# Substitutions in a minibinder against Brassica BSK

The target is the serine/threonine-protein kinase BSK from Brassica, or possibly one domain of it.

Target sequence: MNLCRRKNKSTDSFEEWMEEVKDIQEVRKHGDQAFLEQDFETAIHCYSQFIDSRRTVYPSVYARRSLCYLFCNQPDRALYDGMIAQEVFPDWPTAFYLQSVALYIQIKYDHLILLIL

Starting binder sequence: MKSYMLVIKKVLVKILLKLLKARVSKVKSKNVAAKIEEIVKKLQKLEKKIEKVENGKGSKKKKKKTDKELIEVFWELLGLEYEDYKKDKKNQ

This is the structural model for those sequences.
């Protein structure tokens, strides 16, 4: 009986899935490290790869990307990520905090640009 | 030195302080309330450090350390609240 070969073939999609999960977890970890090193553009890239590769919405990754967007002067995108995090987890105060910061910065940022001009 | 980064840090800390102080009065668990109070203390210290950097009194090394502390406090807050999120997902 060649059960070992059949078992290996029947687990090919599982092994591919496990390797894919392992690869994407490394991408998230790379984003986390970039975030701590204050390389927010790299962190955004990594978190975006994680988000695009997953079918499930992970609010904590959206929250981290939202803060990175704020530090990169992209409060519109930060607001969107905060809204997505809140949509999945409506009772999560952190999603509300991030949206509040993004909205406040949009007002301040527009005012600051007018002062420079 | 007007920097967009400095404005973001100040606003983030101010909003987090206001909202966490309001939340700590509503929390039933003494352990969670104590953790929120620790985060509030860290944010209050960070607010003062950020003001020193705004006035040009901080070194590049102190600025980098202050920014890292702010990120770590934010992650600490995420972890504190994420546990409740996981419970809600499992119960649905």
């Amino acid at each position: 009986m060649n059960l070992c070969r059949r078992k290996n073939k029947s687990t090919d999609s599982f092994e591919e899935w496990m390797e894919e999960v392992k690869d994407i977890q490394e991408v998230r970890k790379h984003g986390d490290q970039a975030f701590l090193e204050q390389d927010f553009e790299t962190a955004i890239h990594c978190y975006s790869q994680f988000i695009d590769s997953r079918r499930t919405v992970y609010p904590s990754v959206y929250a981290r990307r939202s803060l990175c967007y704020l530090f990169c002067n992209q409060p519109d995108r930060a607001l969107y990520d905060g809204m997505i995090a809140q949509e999945v987890f409506p009772d999560w105060p952190t999603a509300f905090y991030l949206q509040s910061v993004a909205l406040y910065i949009q007002i301040k940022y527009d005012h600051l640009i007018l002062l420079i001009l | 030195m007007k920097s967009y980064m400095l404005v973001i840090k100040k606003v983030l800390v101010k909003i987090l302080l206001k909202l966490l102080k309001a939340r700590v009065s509503k929390v039933k668990s003494k352990n969670v309330a104590a953790k929120i109070e620790e985060i509030v203390k860290k944010l209050q210290k960070l607010e003062k450090k950020i003001e020193k950097v705004e006035n040009g009194k901080g070194s590049k090394k102190k600025k980098k350390k202050t920014d890292k502390e702010l990120i770590e406090v934010f992650w600490e807050l995420l972890g504190l609240e994420y546990e409740d999120y996981k419970k809600d997902k499992k119960n649905q």

Every structure and every effect on binding described here comes from computation, not from experiment.

## Mutant 1

The p.Glu81Ile mutant is predicted to be a far worse binder than the starting design. Glu81, in a binder loop, rests against target Pro93 and hydrogen-bonds to target Thr94, including its backbone. An isoleucine side chain cannot make such bonds, which may be why the mutant has no reliable placement on the target.

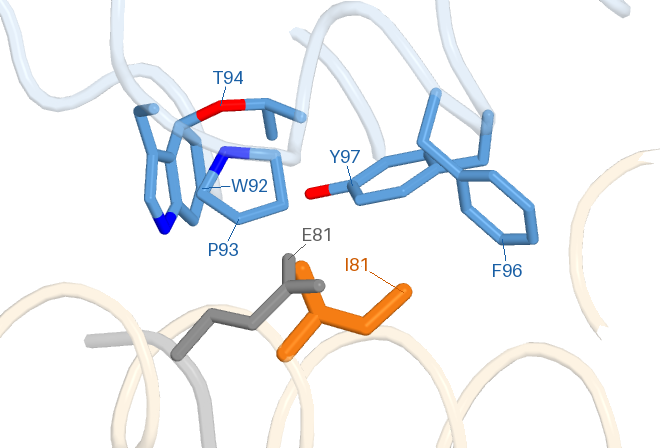
The p.Glu81Ile site near target Trp92, Pro93 and Thr94, with the old side chain gray, the new one orange and target residues blue. Here and below, any dashes link polar atoms that lie close in one sampled model; a bond that most other predictions lack is treated as absent in the text.

## Mutant 2

With p.Val7Leu/p.Lys9Ile/p.Leu12Met/p.Phe74Gln, predicted target engagement is comparable to that of the starting design, which stays in place. On binder helix 1, Leu7 reaches target Lys108, Ile9 finds no steady partner, and Met12 trades target Leu67 for Phe71 and Val101. On helix 3, Gln74 keeps target Leu67, gives up Thr94 and Leu98, and hydrogen-bonds to Tyr97. Gains and losses may cancel.

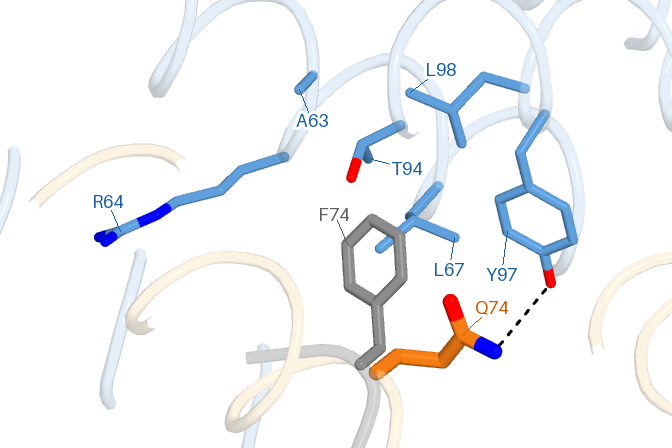
The p.Phe74Gln site, with target Leu67, Thr94, Tyr97 and Leu98.

## Mutant 3

Against the target, the p.Ile15Ala/p.Lys68Tyr mutant is predicted to perform far worse than the starting design, and its pose is uncertain. Binder Ile15 lies against target Ser100 and Val101, whereas binder Lys68 only grazes target Leu36 and Gln38. A cavity left by the short alanine is a plausible cause, but the substitutions are not separated.

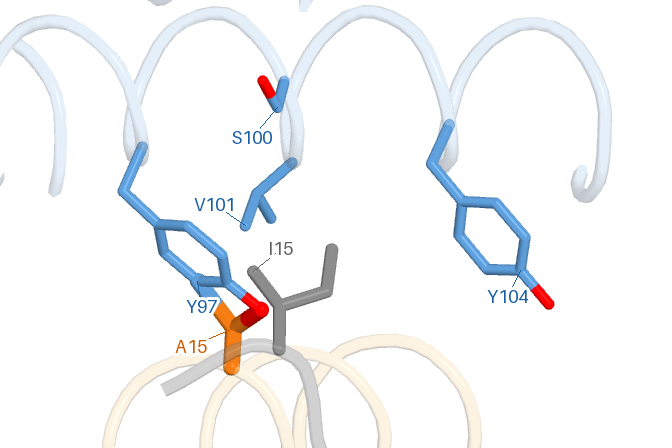
The p.Ile15Ala site, with target Tyr97, Ser100, Val101 and Tyr104.

## Mutant 4

Introducing p.Leu12Arg/p.Leu19Phe/p.Lys64Glu/p.Lys68Arg into the binder is predicted to weaken binding, and no dependable pose emerges. Arginine puts a charge where Leu12 meets nonpolar target Leu67, and phenylalanine adds bulk where Leu19 meets target Phe96 and Tyr97. Either could be costly. Binder Lys64 bonds to target Gln38 through its backbone and Lys68 is peripheral, so those substitutions are less obvious suspects.

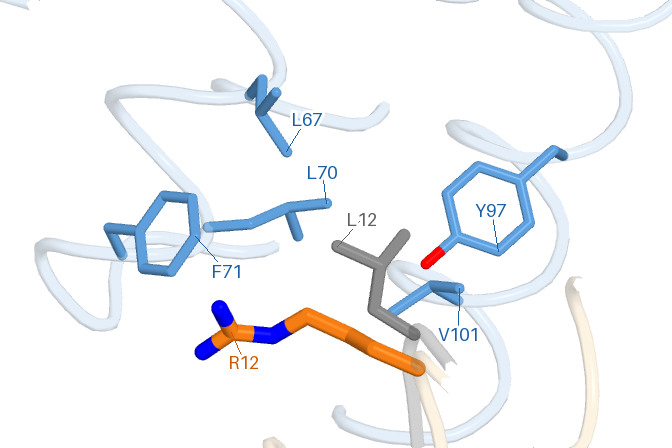
The p.Leu12Arg site, with target Leu67, Phe71 and Val101.

## Mutant 5

The p.Lys68Leu substitution is predicted to be a neutral change and is not kept. Like the lysine, binder Leu68 just brushes target Leu36 and Gln38. A hydrophobic side chain probably gains little where it has so little surface to cover.

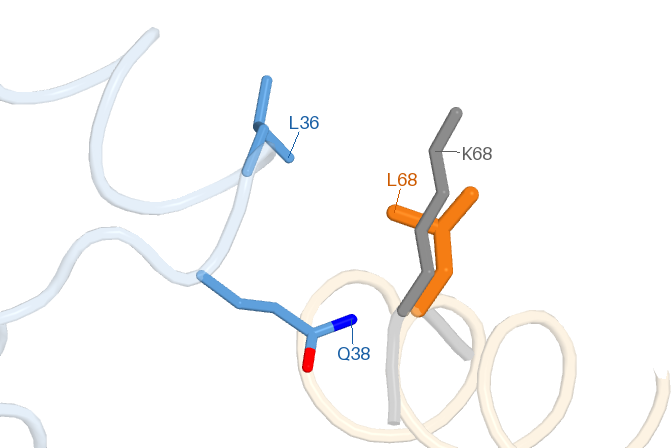
The p.Lys68Leu site beside target Leu36 and Gln38.

## Mutant 6

With p.Leu19Phe/p.Glu81Ile, predicted engagement falls far below that of the starting design, again without a trustworthy pose. Removing the binder glutamate that bonds to target Thr94 has this effect alone in mutant 1. The result therefore says little about binder Phe19, except that it provides no rescue.

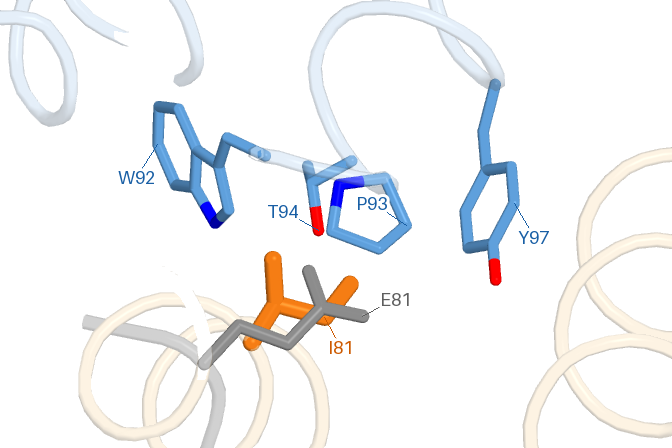
The p.Glu81Ile site, laid onto the earlier design's pose, with target Trp92, Pro93, Thr94 and Tyr97.

## Mutant 7

Against the target, the p.Leu19Gly mutant is predicted to perform far better than the starting design, and it becomes the best design so far. Binder Leu19 presses on target Phe96 and Tyr97, while glycine hardly reaches Tyr97. Elsewhere on helix 1, Lys9 gains target Phe71, Leu12 gains Val101 and Ile15 gains Tyr97. Binder Leu20 loses target Tyr97, and binder Ile71 loses target Phe40.

Glycine usually destabilizes a helix, so the gain is instructive. The leucine may have been propping the helix away from the target's aromatic rings, and its removal may let the neighbours settle in.

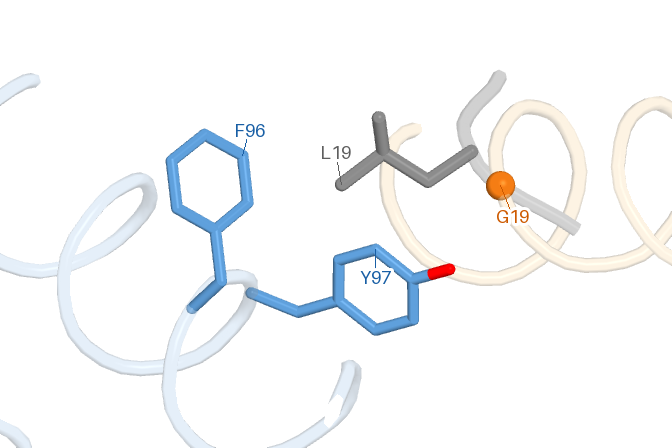
The p.Leu19Gly site beside target Phe96 and Tyr97.

## Mutant 8

Adding p.Leu70Lys to the binder is predicted to weaken binding greatly, leaving no credible pose. Leu70, on binder helix 3, has no steady target contact, so lost contacts do not explain this. The leucine may support the binder's own fold, or a charge may be unwelcome near the target's nonpolar surface.

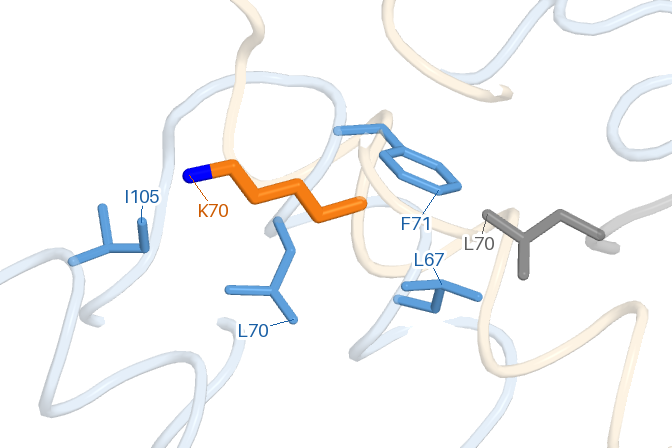
The p.Leu70Lys site, laid onto the earlier design's pose, with target Leu67, Leu70, Phe71 and Ile105.

## Mutant 9

The p.Val11Thr/p.Trp75Asp/p.Glu81Asp/p.Tyr85Met mutant is predicted to bind about as well as the best design so far and is set aside. Binder Trp75 covers target Asp32, Phe35, Leu36 and Arg64. Aspartate keeps Leu36 and forms a salt bridge with Arg64, perhaps offsetting the lost ring.

Binder Thr11 retains target Val101 and Tyr104, and binder Met85 adds target Trp92 to Phe89. Binder Asp81 still hydrogen-bonds to target Trp92 and Thr94, which suggests that a shorter acid can serve there.

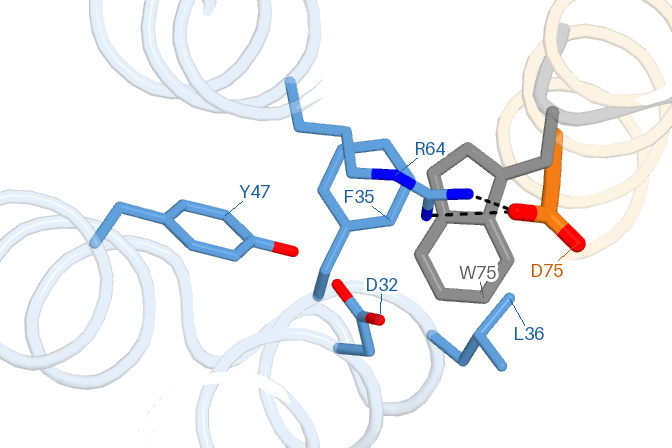
The p.Trp75Asp site, with target Asp32, Phe35, Leu36 and Arg64.

## Mutant 10

With p.Ile71Val/p.Trp75Ser, predicted engagement is comparable to that of the best design so far, which is retained. Binder Val71 keeps target Phe35 and Leu36 and adds Phe40. Binder Ser75 replaces the tryptophan's broad packing with a hydrogen bond to target Arg64. As in mutant 9, the ring seems dispensable when a polar replacement engages that arginine.

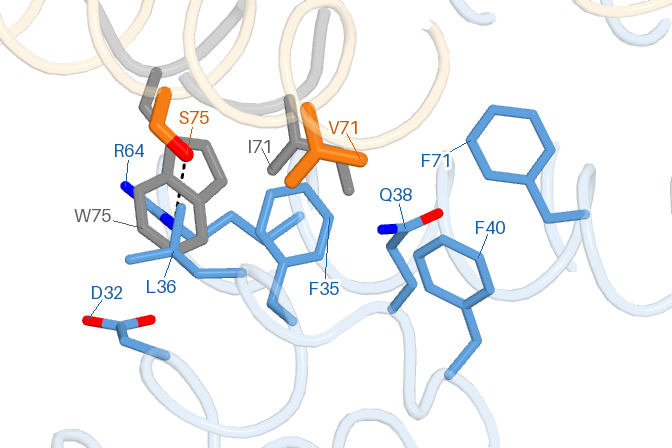
The p.Ile71Val/p.Trp75Ser sites, with target Phe35, Leu36, Phe40 and Arg64.

## Mutant 11

Against the target, the p.Ile15Leu/p.Glu81Gln mutant is predicted to perform far worse than the best design so far. Binder Leu15 keeps target Tyr97 but loses Ser100 and Val101. Binder Gln81 still hydrogen-bonds to target Trp92 and Thr94, though it lacks the charge and loses the bond to the Thr94 backbone. Aspartate also loses that bond in mutant 9 without a net penalty, so the shape at position 15 or the charge at 81 is the likelier cause.

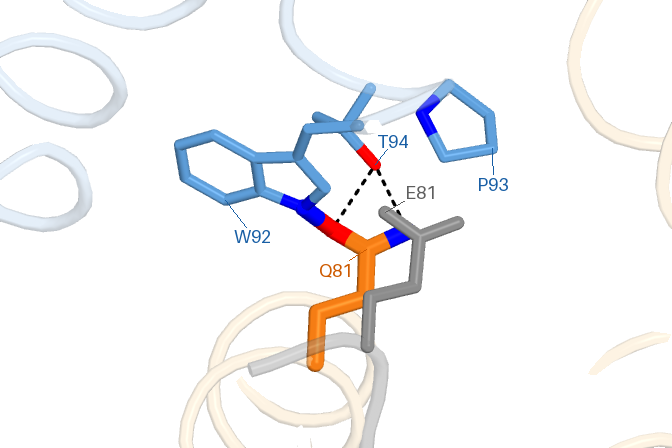
The p.Glu81Gln site, with target Trp92, Pro93 and Thr94.

## Mutant 12

Introducing p.Tyr4Ile/p.Ile71Val/p.Phe74Leu/p.Tyr85Met into the binder is predicted to strengthen binding, giving a new best design so far. Ile4 keeps target Asn73 and Tyr109, while Val71 extends from target Phe35 and Leu36 to Gln38 and Phe40. Leu74 keeps target Leu67 and exchanges Ala63, Thr94 and Leu98 for Phe71. Met85 and the unchanged binder Tyr82 now both touch target Phe89 and Trp92.

Each new side chain is smaller and nonpolar, which may allow a closer fit, but none can be credited alone.

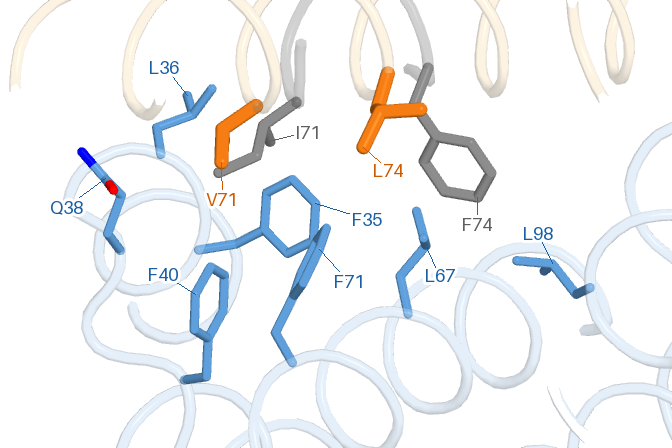
The p.Ile71Val/p.Phe74Leu sites, with target Phe35, Leu36, Gln38, Phe40, Leu67 and Phe71.

## Mutant 13

The p.Tyr82Phe/p.Lys86Tyr pair is predicted to be a neutral change and is not carried forward. In the binder loop, Phe82 keeps target Ser60 and Phe89 and swaps Trp92 for Pro59. Binder Tyr86 leans on target Phe89 as the lysine does, so the extra ring appears to add little.

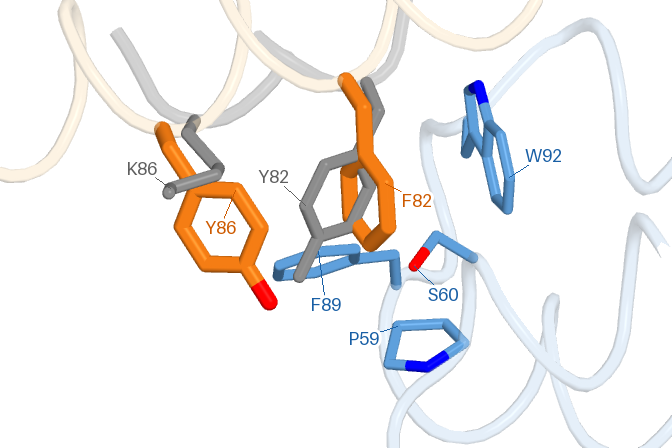
The p.Tyr82Phe/p.Lys86Tyr sites, with target Pro59, Ser60, Phe89 and Trp92.

## Mutant 14

With p.Leu16Glu/p.Val71Ser, predicted engagement matches that of the best design so far, which stands. Binder Glu16 stays against target Tyr97 and adds a hydrogen bond to Thr94. Binder Ser71 gives up the valine's packing on target Phe35, Leu36 and Phe40 but hydrogen-bonds to Gln38. New polar bonds may balance the lost nonpolar contact.

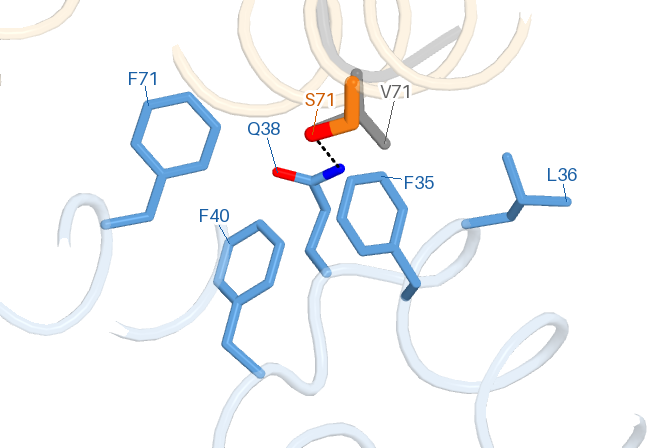
The p.Val71Ser site, with target Phe35, Leu36, Gln38 and Phe40.

## Mutant 15

Against the target, the p.Val11Thr mutant is predicted to perform on par with the best design so far and is not adopted. Threonine has nearly the shape of valine and sits against the same target residues, Val101 and Tyr104. Shape seems to matter more than polarity at this binder position.

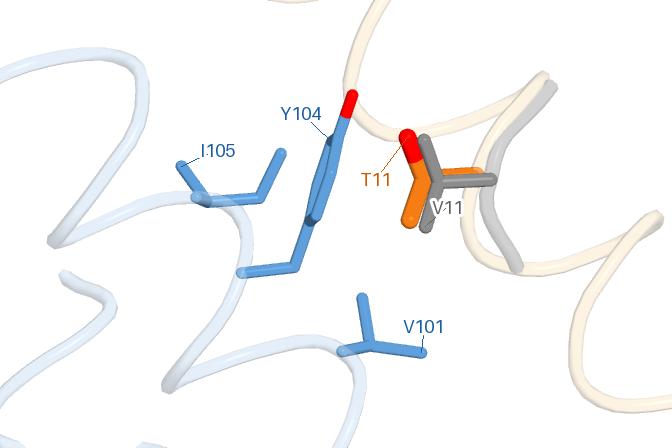
The p.Val11Thr site, with target Val101, Tyr104 and Ile105.

## Mutant 16

Introducing p.Leu16Ile/p.Tyr82Phe into the binder is predicted to leave binding about as it is, so neither substitution is kept. Ile16 still meets target Tyr97. Phe82 retains target Ser60, Phe89 and Trp92 and adds Pro59. Together with mutant 13, this suggests that the binder's Tyr82 hydroxyl contributes little.

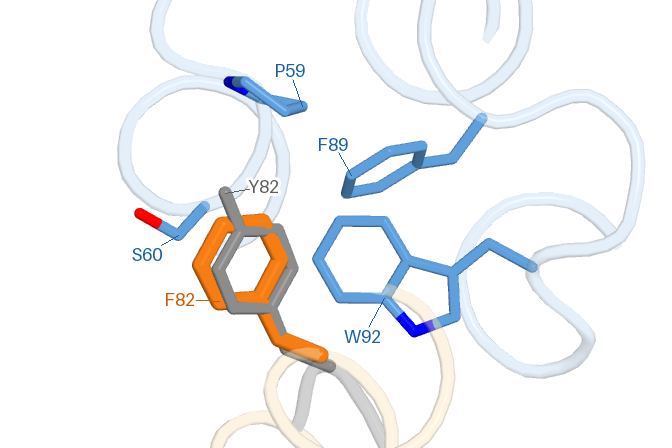
The p.Tyr82Phe site, with target Pro59, Ser60, Phe89 and Trp92.

## Mutant 17

The p.Gly19Asn/p.Leu77Phe mutant is predicted to be an equivalent binder and does not replace the best design so far. Binder Asn19 touches target Tyr97, and binder Phe77 reaches target Thr94 and Tyr97. Meanwhile binder Glu81 loses its hydrogen bonds to target Trp92 and the Thr94 backbone. Position 19 apparently need not be glycine, since a compact polar residue is tolerated in this pairing.

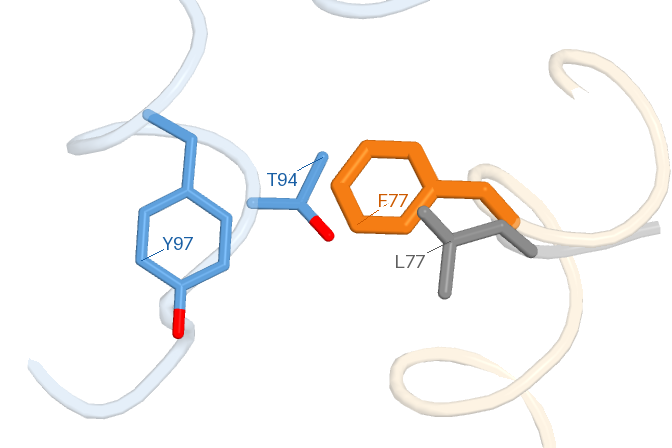
The p.Leu77Phe site beside target Thr94 and Tyr97.

## Mutant 18

With p.Val11Thr/p.Arg23Glu, predicted engagement improves on that of the best design so far, and both substitutions are kept. Binder Thr11 adds target Ile105 to Val101 and Tyr104. Binder Glu23 stays against target Pro93 and gains a hydrogen bond to Tyr97, whose hydroxyl suits a carboxylate. Binder Leu20 also regains target Tyr97, while binder Glu81 loses its contact with target Pro93 and its bond to Trp92.

Because p.Val11Thr alone is neutral in mutant 15, the glutamate probably drives the gain, though it may need the threonine.

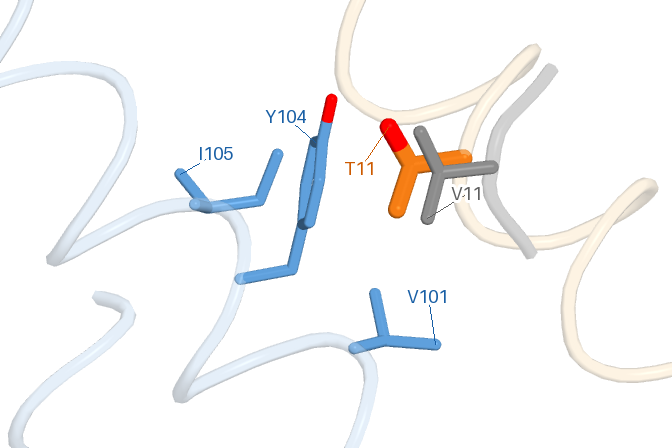
The p.Val11Thr site, with target Val101, Tyr104 and Ile105.

## The resulting design

Mutant 18 is the best design overall. It carries p.Tyr4Ile/p.Val11Thr/p.Leu19Gly/p.Arg23Glu/p.Ile71Val/p.Phe74Leu/p.Tyr85Met, has a confidently modelled interface, and is predicted to bind far better than the starting design.

Final binder sequence: MKSIMLVIKKTLVKILLKGLKAEVSKVKSKNVAAKIEEIVKKLQKLEKKIEKVENGKGSKKKKKKTDKELVEVLWELLGLEYEDMKKDKKNQ

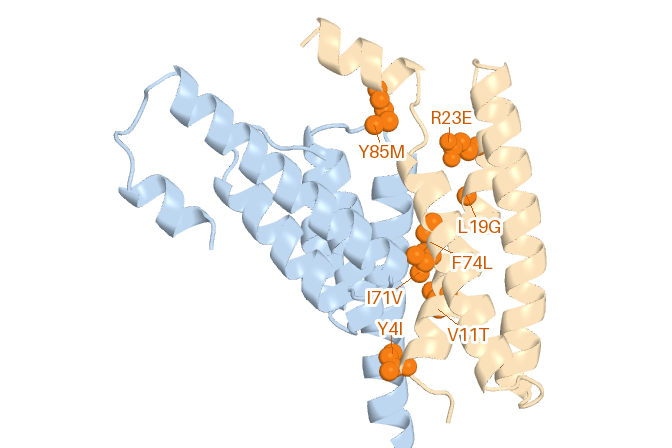
The whole final complex, with the target pale blue, the binder pale orange and the side chains that differ from the start as orange spheres.

## What this target wants from a binder

The predictions favor a close, mostly nonpolar fit along binder helix 1. Ile4, Met5, Ile8, Leu12 and Ile15 cover a target surface that includes Leu67, Phe71, Asn73, Val101 and Ile105, and position 11 accepts valine or threonine. Around target Tyr97, they favor glycine over leucine at binder position 19, with asparagine apparently tolerated, and a glutamate at 23 to accept a hydrogen bond.

On binder helix 3, the favored design places Val71 against target Phe35, Leu36 and Phe40, and Leu74 and Leu78 against target Leu67. Binder Trp75 covers target Arg64 and its neighbours, although small polar residues that bond to the arginine appear to do as well. Binder Tyr82 and Met85 supply a ring and a flexible nonpolar chain against target Trp92, with Met85 also reaching Phe89.

The predictions argue most directly against lysine at binder position 70 and isoleucine at 81. An acid remains the safest choice at 81, even though Glu81 is not among the final design's steady contacts. Replacing Ile15, or placing arginine at 12 or phenylalanine at 19, also looks risky, but that evidence comes only from combined substitutions.